# Antibody Fv edits against a DUF465 domain-containing protein

The target, a DUF465 domain-containing protein from an Acidobacteriota bacterium: MAMSVLIGETEAREQLMASNEEFRRLAAEHQVYAEQLEKLTHRSHLSEEEKLQEITLKKKKLMLKDQMYSIVQRHRRQAEVQSR

The starting Fv, numbered sequentially along each chain: VH: QVQLVQSGAEVKKPGASVKVSCKASGYGFTSSPISWVRQAPGQGIEWMGWIFLKTGITNYAQKVQGRVTMTTDRSTSTAYMDLRSLRSDDTAVYYCARLPPPGFTTTSKEYNKDVWGQGTTVTVSS VL: DVVMTQSPLSLPVTLGQPASISCRSSQSLELAGVLFGINWFQQRPGQSPRRLIYKGSKRDSGVPDRFSGSGSGTDFTLKISRVEAEDVGFYYCMQANYIPLTFGGGTKVEIK

Backbone model:
């Protein structure tokens, strides 16, 4: 059955990191937003502008995660079709 | 702390092959790949490719594509770089390194730190 | 491939004087509005390289504060405010935004 032979998500992600420039850019952008978000969560007090920035960063990070997930799942199915 | 320890110096003749090892120690392999780079005498640094230690997935620089094979042994946490059909201009110090690649994340507080092997001198001469 | 062009190739300096090394990339190394994959390495004679600066301006732990990095877009600078004898060696910029990873040609810092 096709689903029982799909490569794992970890392997697929590493294949994409090795070979797919778009995926690498998405992963790098995700890391940039994650780091910016971490700086905000380390503060004891956030201004109203900083609270809005935090929400915006969370949304951007989620969008990138969803885009990467879609690419990973498509890659897993394509790798299964071409599997040797 | 992660350390990378490489095999010793090699002297080879043109047409031979060389296999350099790179043993990772400390807290094992991360999701970050190990890169191989080389530096010819008096020259800059050239990236040869990388390998993910967990899966063995590789990406080779185009200049060495077809002559290089990178592999791993997960049981010993060791990466290998095999360069074939050696020429005199392959004479260089070869390094394995964990370089800061784009998009890699780690949960370790040391996720940004580079780690380099000590280098392996490969001399190719008649 | 992203070309990293370093200048000068050789930089003789007097102890205690400043040194400045320039690096230019063929593509922007900004990602999401910030510098991301631009790094500076030091290689002392007979040693492996070690990173001094990452993300253009961030100093690695244990790196003396006389080293500083700056830049934006495609233009980057490494400065040593007061050169010491232990600073002799080669300095390389490197970009990690794109595969293949590419290094500048290097700058030899030496005491005159």
């Amino acid at each position: 059955m096709a689903m029982s032979v799909l490569i794992g998500e970890t392997e697929a992600r590493e294949q994409l990191m090795a070979s797919n420039e778009e995926f690498r850019r998405l992963a790098a952008e995700h890391q940039v937003y994650a780091e910016q978000l971490e700086k905000l969560t380390h503060r004891s007090h956030l201004s109203e502008e900083e609270k809005l920035q935090e929400i915006t960063l969370k949304k951007k990070k989620l969008m990138l995660k969803d885009q990467m997930y879609s690419i990973v799942q498509r890659h897993r199915r394509q790798a299964e079709v071409q599997s040797r | 702390q992660v350390q990378l320890v490489q095999s010793g110096a090699e002297v080879k003749k043109p047409g031979a092959s060389v296999k350099v090892s790179c043993k990772a120690s400390g807290y094992g392999f991360t999701s970050s790949p190990i890169s191989w780079v080389r530096q010819a005498p008096g020259q800059g640094i050239e990236w040869m490719g990388w390998i993910f230690l967990k899966t063995g997935i590789t990406n080779y620089a185009q200049k060495v594509q077809g002559r290089v094979t990178m592999t791993t042994d997960r049981s010993t946490s060791t990466a290998y770089m095999d360069l074939r059909s050696l020429r005199s201009d392959d004479t260089a110090v070869y390094y394995c390194a964990r370089l800061p690649p784009p998009g890699f994340t780690t949960t370790s507080k040391e996720y940004n730190k580079d780690v380099w092997g000590q280098g392996t001198t490969v001399t190719v001469s008649s | 491939d992203v070309v990293m062009t370093q200048s000068p190739l050789s930089l003789p300096v007097t102890l205690g004087q400043p040194a400045s090394i320039s690096c230019r990339s063929s593509q922007s190394l900004e990602l999401a509005g910030v510098l991301f994959g631009i790094n500076w390495f030091q290689q002392r004679p007979g040693q492996s390289p070690r990173r001094l600066i990452y993300k253009g301006s961030k100093r690695d732990s244990g790196v003396p504060d006389r080293f500083s990095g700056s830049g934006s877009g495609t233009d980057f600078t490494l400065k040593i405010s007061r050169v010491e004898a232990e600073d002799v060696g080669f300095y390389y910029c490197m970009q990690a935004n794109y595969i293949p990873l590419t290094f500048g040609g290097g700058t030899k810092v030496e005491i005159k």

All structures and binding effects described here are computed predictions, and none has been measured.

## Candidate 1

The edits are heavy-chain F104V + light-chain A32K + light-chain K55R. In the starting design, our baseline, Phe104 (CDR-H3) rests on target Met17, Ala32 (CDR-L1) meets target Val32 and Tyr33, and Lys55 (CDR-L2) forms a salt bridge with target Glu35.

The candidate ranks far lower and has no reliable pose. A charged lysine may suit the nonpolar Val32 and Tyr33 patch poorly, though any of the edits could be responsible.

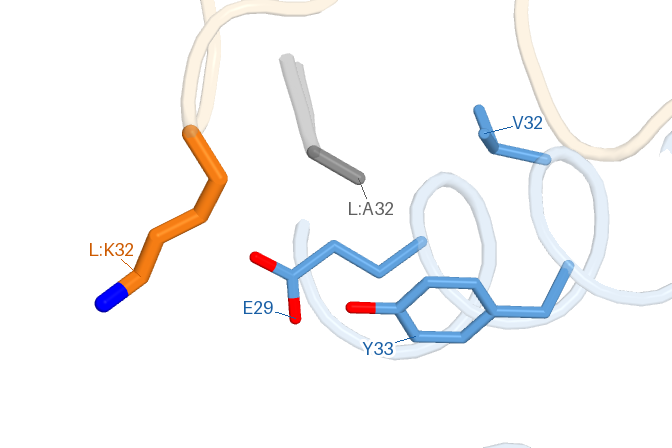
Light-chain A32K, laid onto the baseline's pose near target Glu29, Val32 and Tyr33, with the old side chain gray, the new one orange and target residues blue. In every panel, a dashed line is a polar contact in that particular model; the discussion ignores those that don't recur across predictions.

## Candidate 2

Next come heavy-chain K54R + heavy-chain P101Y + light-chain A32L. Lys54 (CDR-H2) only grazes target Thr10 and Glu14, Pro101 (CDR-H3) has no lasting contact, and Ala32 sits against target Val32 and Tyr33.

This combination ranks higher and becomes the baseline. Tyr101 lies against target Met17 and Arg24 and hydrogen-bonds to the arginine. Leu32 extends its position's reach to target Glu29, while Arg54 makes no consistent contact. Fuller packing by tyrosine and leucine probably helps, but their shares cannot be separated.

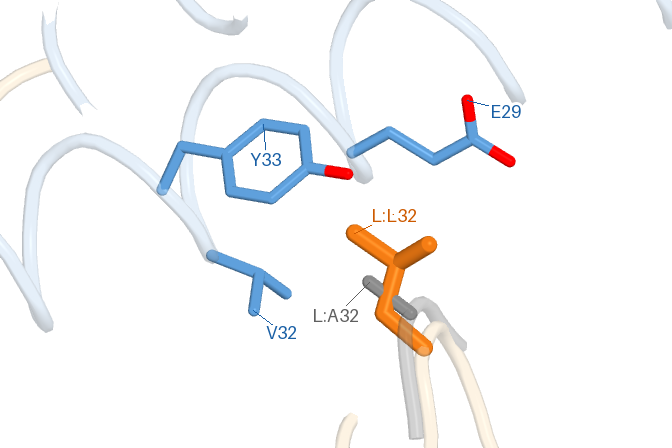
Light-chain A32L with target Glu29, Val32 and Tyr33.

## Candidate 3

This candidate carries heavy-chain T55H + light-chain L32Y. Thr55 (CDR-H2) touches target Glu11 and hydrogen-bonds to Glu14, while Leu32 covers target Glu29, Val32 and Tyr33.

It ranks far lower, with no dependable pose. Both replacements introduce rigid rings, and either might crowd the helical surface.

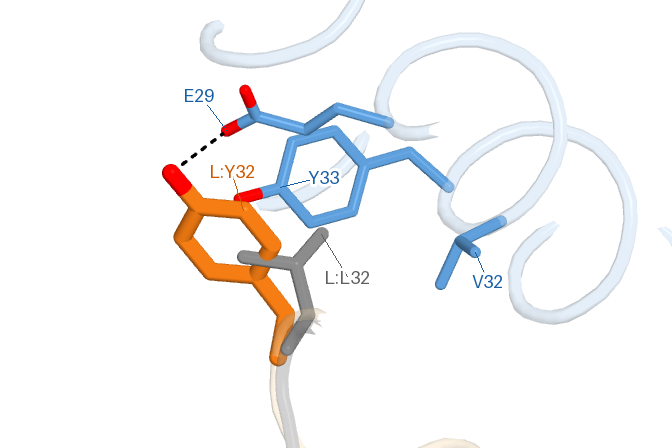
Light-chain L32Y with target Glu29, Val32 and Tyr33.

## Candidate 4

The edits are heavy-chain L99I + light-chain L32V + light-chain F36Y. Leu99 (CDR-H3) has no regular target contact. Leu32 covers its usual patch, and nearby Phe36 (CDR-L1) lies on target Ala28, Gln31 and Val32.

The ranking is about level, so the baseline stays. Ile99 remains out of contact, and valine keeps leucine's partners. Tyr36 preserves the ring's packing and adds a hydrogen bond to target Gln31. That bond may merely repay the cost of taking a hydroxyl out of water.

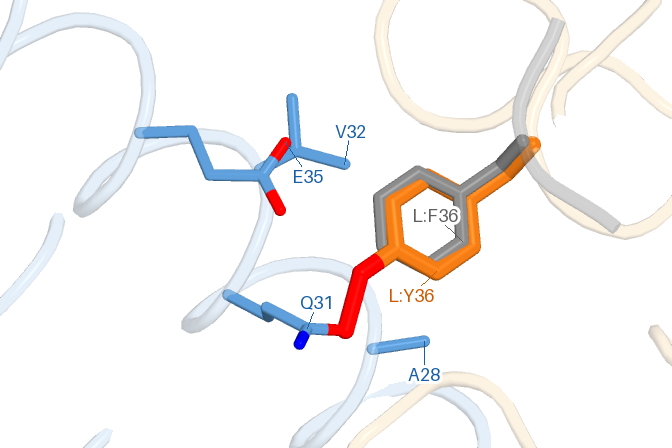
Light-chain F36Y with target Ala28, Gln31, Val32 and Glu35.

## Candidate 5

Heavy-chain F52N + F104L replaces two aromatic rings. Phe52 (CDR-H2) leans on target Glu14 and Ala18, and Phe104 on target Met17.

The pair ranks lower. Asn52 only brushes Glu14 and Leu104 hardly reaches Met17, while heavy-chain Thr55 loses its hold on target Glu11 and Glu14. The smaller side chains probably leave this stretch of helix less well covered.

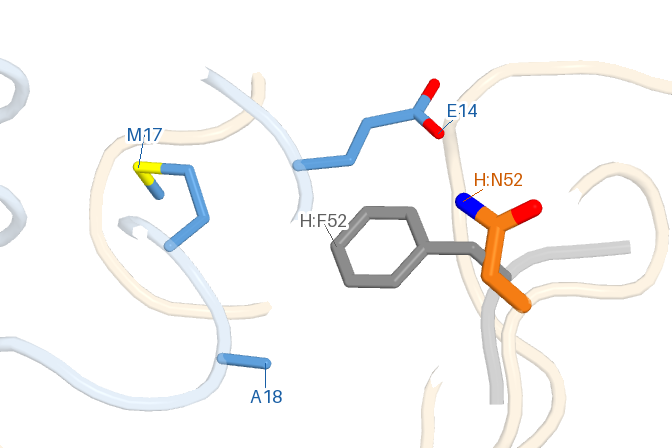
Heavy-chain F52N with target Glu14, Met17 and Ala18.

## Candidate 6

Here the edits are heavy-chain T55N + light-chain L32V + light-chain K55E. Thr55 hydrogen-bonds to target Glu14, Leu32 meets target Glu29, Val32 and Tyr33, and Lys55 pairs with target Glu35.

The result ranks lower. Valine again keeps its position's contacts, but Asn55 loses the hydrogen bond, and light-chain Glu55 puts a negative charge beside target Glu35. Repulsion and the missing bond are plausible costs, even though light-chain Lys58 takes up a salt bridge to Glu35.

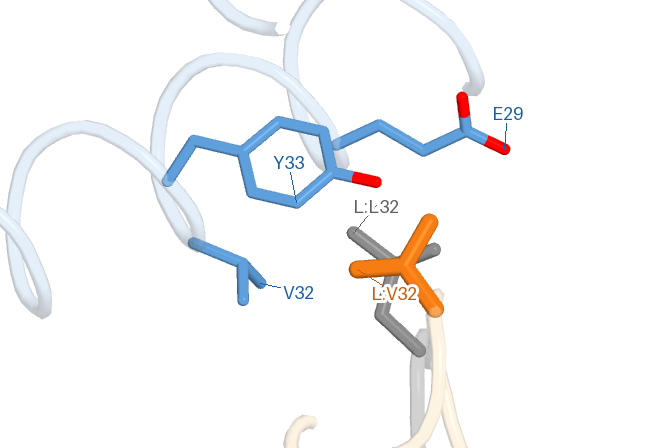
Light-chain L32V with target Glu29, Val32 and Tyr33.

## Candidate 7

This candidate combines heavy-chain F104L + light-chain L31A. Phe104 contacts target Met17, and Leu31 (CDR-L1) spans target Ala28, Glu29 and Val32.

It ranks far lower, and its pose is uncertain. F104L still allowed a pose in candidate 5, so suspicion falls on L31A, whose methyl group probably cannot cover the same surface. Neither edit is tested alone.

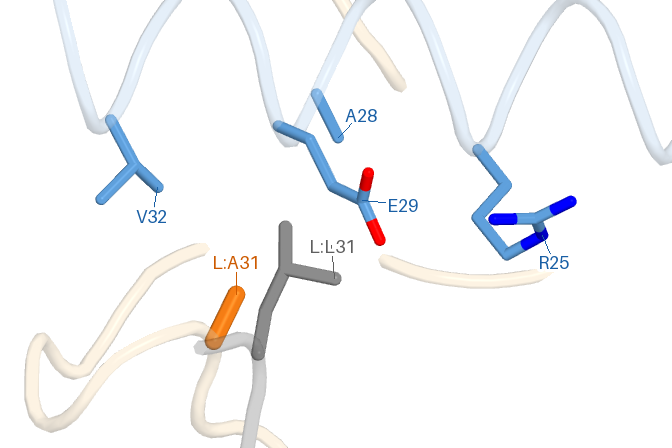
Light-chain L31A with target Arg25, Ala28, Glu29 and Val32.

## Candidate 8

The edits are heavy-chain T55H + light-chain A96S. Thr55 touches target Glu11 and hydrogen-bonds to Glu14, whereas Ala96 (CDR-L3) has no persistent contact.

The candidate ranks higher, and both edits enter the baseline. His55 keeps threonine's interactions and also reaches target Thr10, and light-chain Lys58 gains a salt bridge to target Glu35. Ser96 stays off the target. Histidine's wider polar ring is the likelier contributor, and its tolerance here points to L32Y as the trouble in candidate 3.

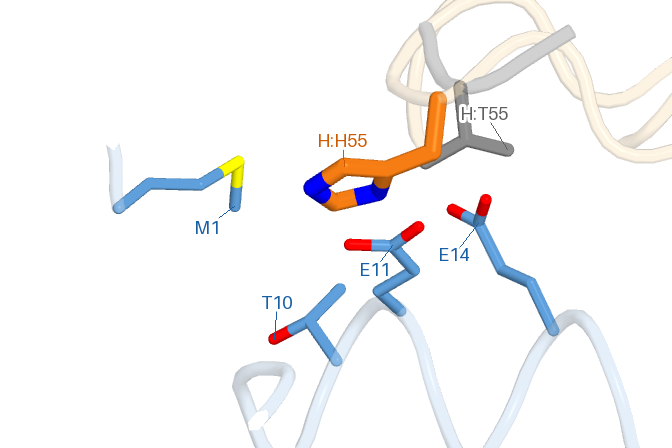
Heavy-chain T55H with target Met1, Thr10, Glu11 and Glu14.

## Candidate 9

Heavy-chain P102A + T105E alters CDR-H3. Pro102 sits against target Arg24, and Thr105 both contacts and hydrogen-bonds to target Gln31.

The design ranks far lower. Ala102 only skims target Met17, Ala28 and Gln31, and Glu105 gives up the hydrogen bond, just grazing target His30. Losing proline's rigidity may loosen the loop, adding to the cost of the lost contacts.

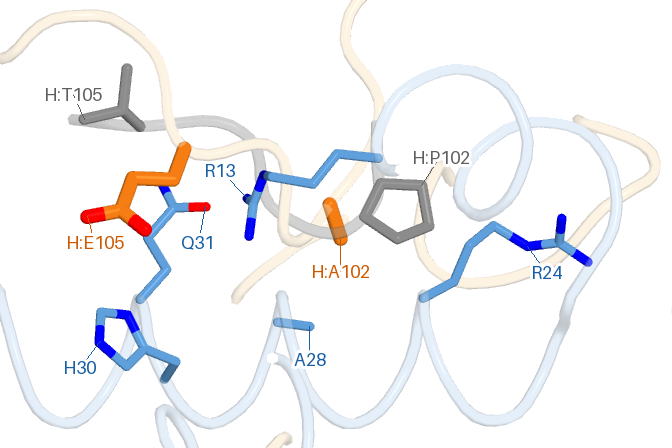
Heavy-chain P102A + T105E with target Arg13, Arg24, Ala28, His30 and Gln31.

## Candidate 10

Now the edits are heavy-chain N59Q + light-chain F36P. Asn59 (CDR-H2) hydrogen-bonds to the backbone of target Ala18, and Phe36 rests on target Ala28 and Val32.

The candidate ranks far lower, and no trustworthy pose emerges. Glutamine may be too long for the backbone bond, while proline removes an aromatic face and could distort CDR-L1.

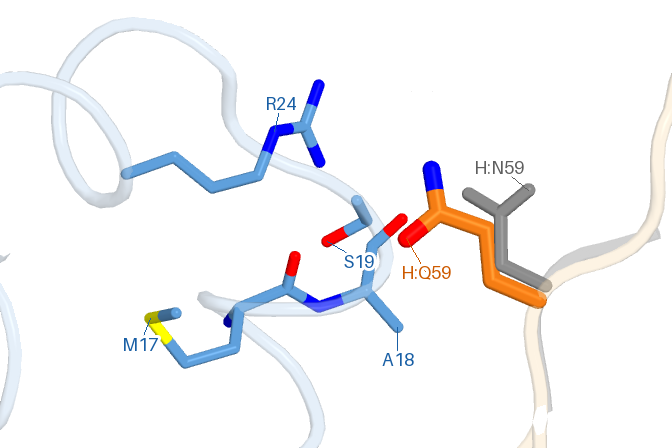
Heavy-chain N59Q, laid onto the baseline's pose near target Met17, Ala18, Ser19 and Arg24.

## Candidate 11

This candidate has heavy-chain T58V + G103L. Thr58 (CDR-H2) just brushes target Ala18, and Gly103 (CDR-H3) lightly touches target Arg24, Ala27, Ala28 and Gln31.

It ranks far lower. Val58 has no stable contact, but Leu103 presses on target Met17, Arg24, Ala27 and Ala28. Meanwhile heavy-chain Trp50 leaves target Ala18, and heavy-chain Phe52 trades target Glu14 and Met17 for Ala18. The added bulk may displace existing packing.

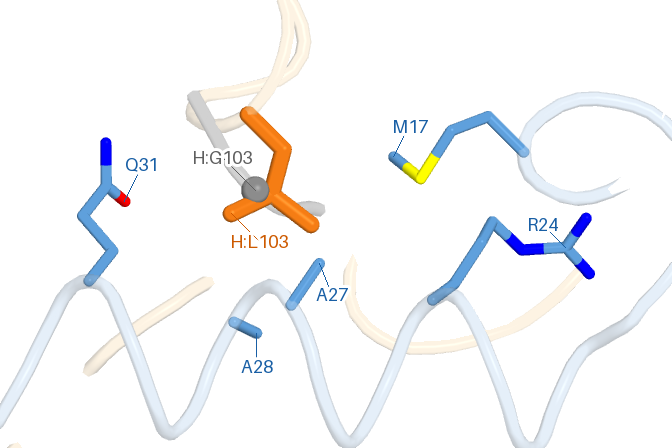
Heavy-chain G103L with target Met17, Arg24, Ala27, Ala28 and Gln31.

## Candidate 12

The edits are heavy-chain N59D + light-chain L32K. Asn59 bonds to the target's Ala18 backbone, and Leu32 covers target Glu29, Val32 and Tyr33.

This pair ranks far lower, without a credible pose. Aspartate lacks asparagine's hydrogen-bond donor. Lysine at light-chain 32 echoes candidate 1, suggesting that nearby target Glu29 does not make up for placing charge on a nonpolar patch.

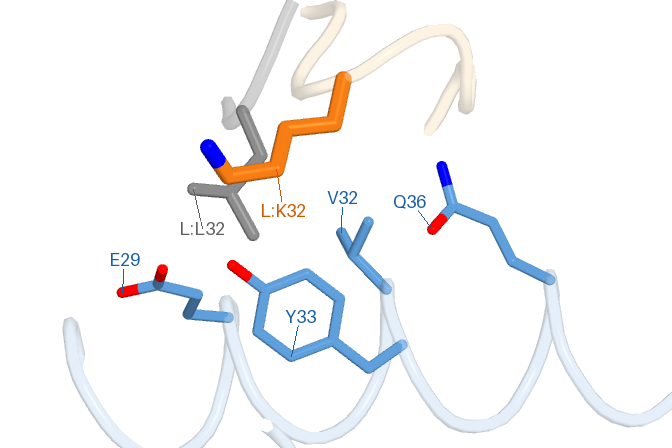
Light-chain L32K with target Glu29, Val32, Tyr33 and Gln36.

## Candidate 13

Light-chain I99L + L101Y changes CDR-L3. Ile99 lies against target Arg24, and Leu101 has no sustained contact.

The design ranks higher and is adopted as the baseline. Leu99 keeps Arg24, and Tyr101 does not engage the target. Heavy-chain Pro102 moves from Arg24 to target Met17 and Ala28, and light-chain Lys55 gains a hydrogen bond to target Gln31. The edited residues' own contacts do not explain the gain, which may come from resettling neighboring loops.

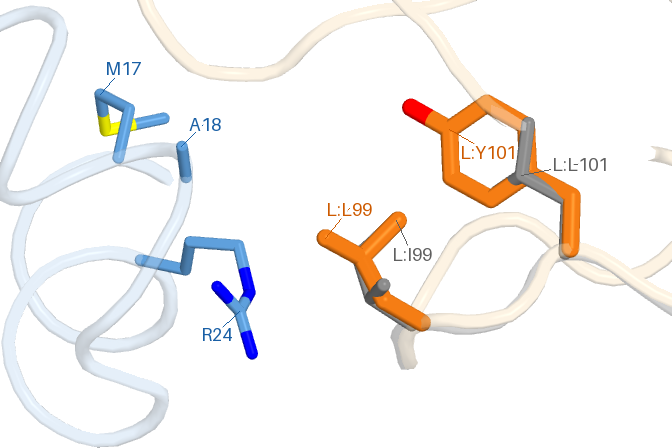
Light-chain I99L + L101Y with target Met17, Ala18 and Arg24.

## Candidate 14

The edits are light-chain K58L + Y98S. Lys58 (CDR-L2) forms a salt bridge with target Glu35, though it is also near the like-charged target Lys39. Tyr98 (CDR-L3) grazes target Glu21.

The candidate ranks far lower. Neither replacement holds a contact, and heavy-chain Arg54 and His55 lose target Thr10. The salt bridge may outweigh any repulsion from Lys39, although Tyr98 could also be supporting its loop.

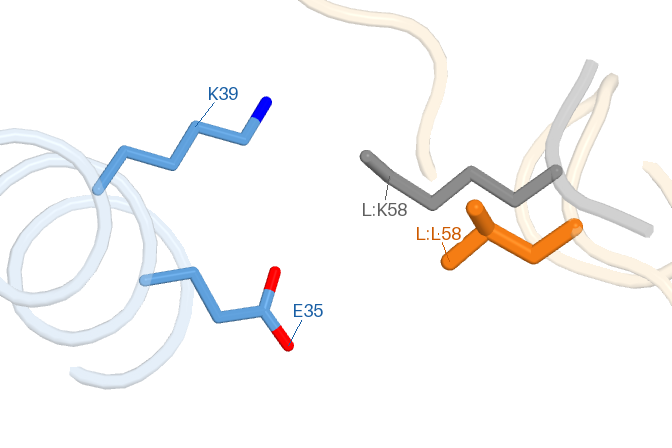
Light-chain K58L with target Glu35 and Lys39.

## Candidate 15

This candidate carries heavy-chain F52N + P102Q + F104L. Phe52 touches target Glu14, Pro102 meets target Met17 and Ala28, and Phe104 now lacks a consistent contact.

It ranks far lower, and the pose moves. Asn52 makes only glancing contact, while Gln102 and Leu104 merely brush target Gln31. The drop exceeds that of candidate 5, on an earlier baseline, which hints at an extra cost from replacing proline.

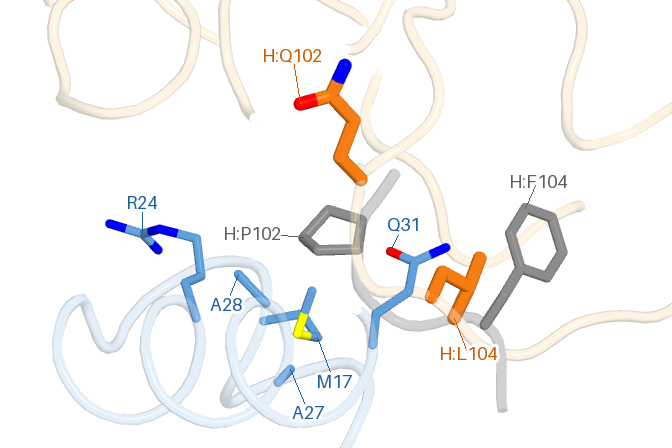
Heavy-chain P102Q + F104L with target Met17, Arg24, Ala27, Ala28 and Gln31.

## Candidate 16

The edits are heavy-chain T107S + light-chain L31W. Thr107 (CDR-H3) has no lasting contact, and Leu31 lies on target Ala28 and Glu29.

The ranking is essentially unchanged, and the baseline stands. Ser107 grazes target Glu38, while Trp31 keeps Ala28 and swaps Glu29 for target Arg25. The larger ring seems to offer a comparable fit.

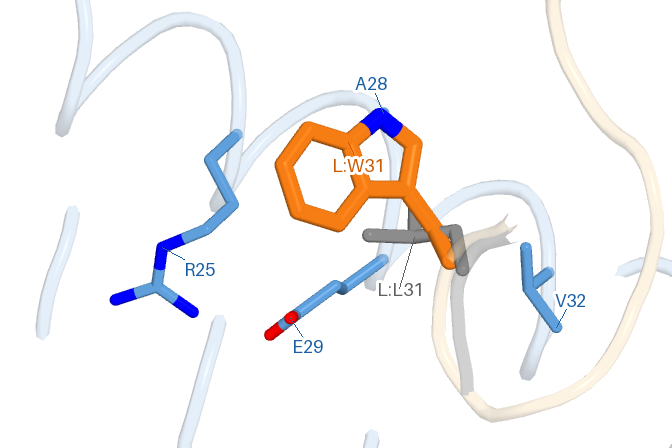
Light-chain L31W with target Arg25, Ala28, Glu29 and Val32.

## The final design

Candidate 13 is the best overall and ranks far higher than the start, with a confidently predicted interface. It carries heavy-chain K54R + T55H + P101Y and light-chain A32L + A96S + I99L + L101Y.

Its sequence: VH: QVQLVQSGAEVKKPGASVKVSCKASGYGFTSSPISWVRQAPGQGIEWMGWIFLRHGITNYAQKVQGRVTMTTDRSTSTAYMDLRSLRSDDTAVYYCARLPYPGFTTTSKEYNKDVWGQGTTVTVSS VL: DVVMTQSPLSLPVTLGQPASISCRSSQSLELLGVLFGINWFQQRPGQSPRRLIYKGSKRDSGVPDRFSGSGSGTDFTLKISRVEAEDVGFYYCMQSNYLPYTFGGGTKVEIK

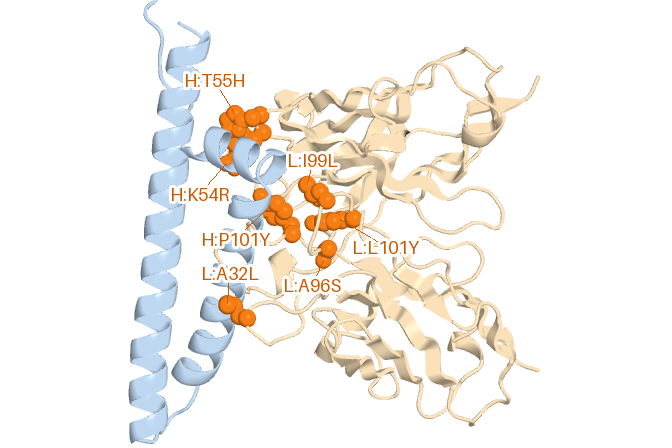
The final complex, with the target pale blue, the binder pale orange and side chains that differ from the start as orange spheres.

## What this target wants from a binder

The predictions favor nonpolar packing along the target's helical surface, supported by well-placed polar groups. Because every candidate combines edits, preferences at single positions remain inferences.

Across target Ala28 to Tyr33, they favor leucine or valine at light-chain 32, a sizable hydrophobic residue at 31, the retained Val34 and an aromatic ring at 36. Target Glu35 suits positive partners, supplied by light-chain Lys55 and Lys58. Light-chain Leu99 covers target Arg24.

From target Thr10 to Ala18, the favored heavy-chain residues are His55 and Asn59 for hydrogen bonds, with Trp50, Phe52, Arg54 and Ile57 providing packing. In CDR-H3, Tyr101 and Pro102 cover target Met17, beside a small Gly103.

The predictions argue against lysine or tyrosine at light-chain 32, alanine at 31, proline at 36 and negative charge beside target Glu35. On the heavy chain, they discourage replacing Asn59 or Pro102, shrinking Phe52 or Phe104, and adding bulk at 103, even when that bulk makes new contacts.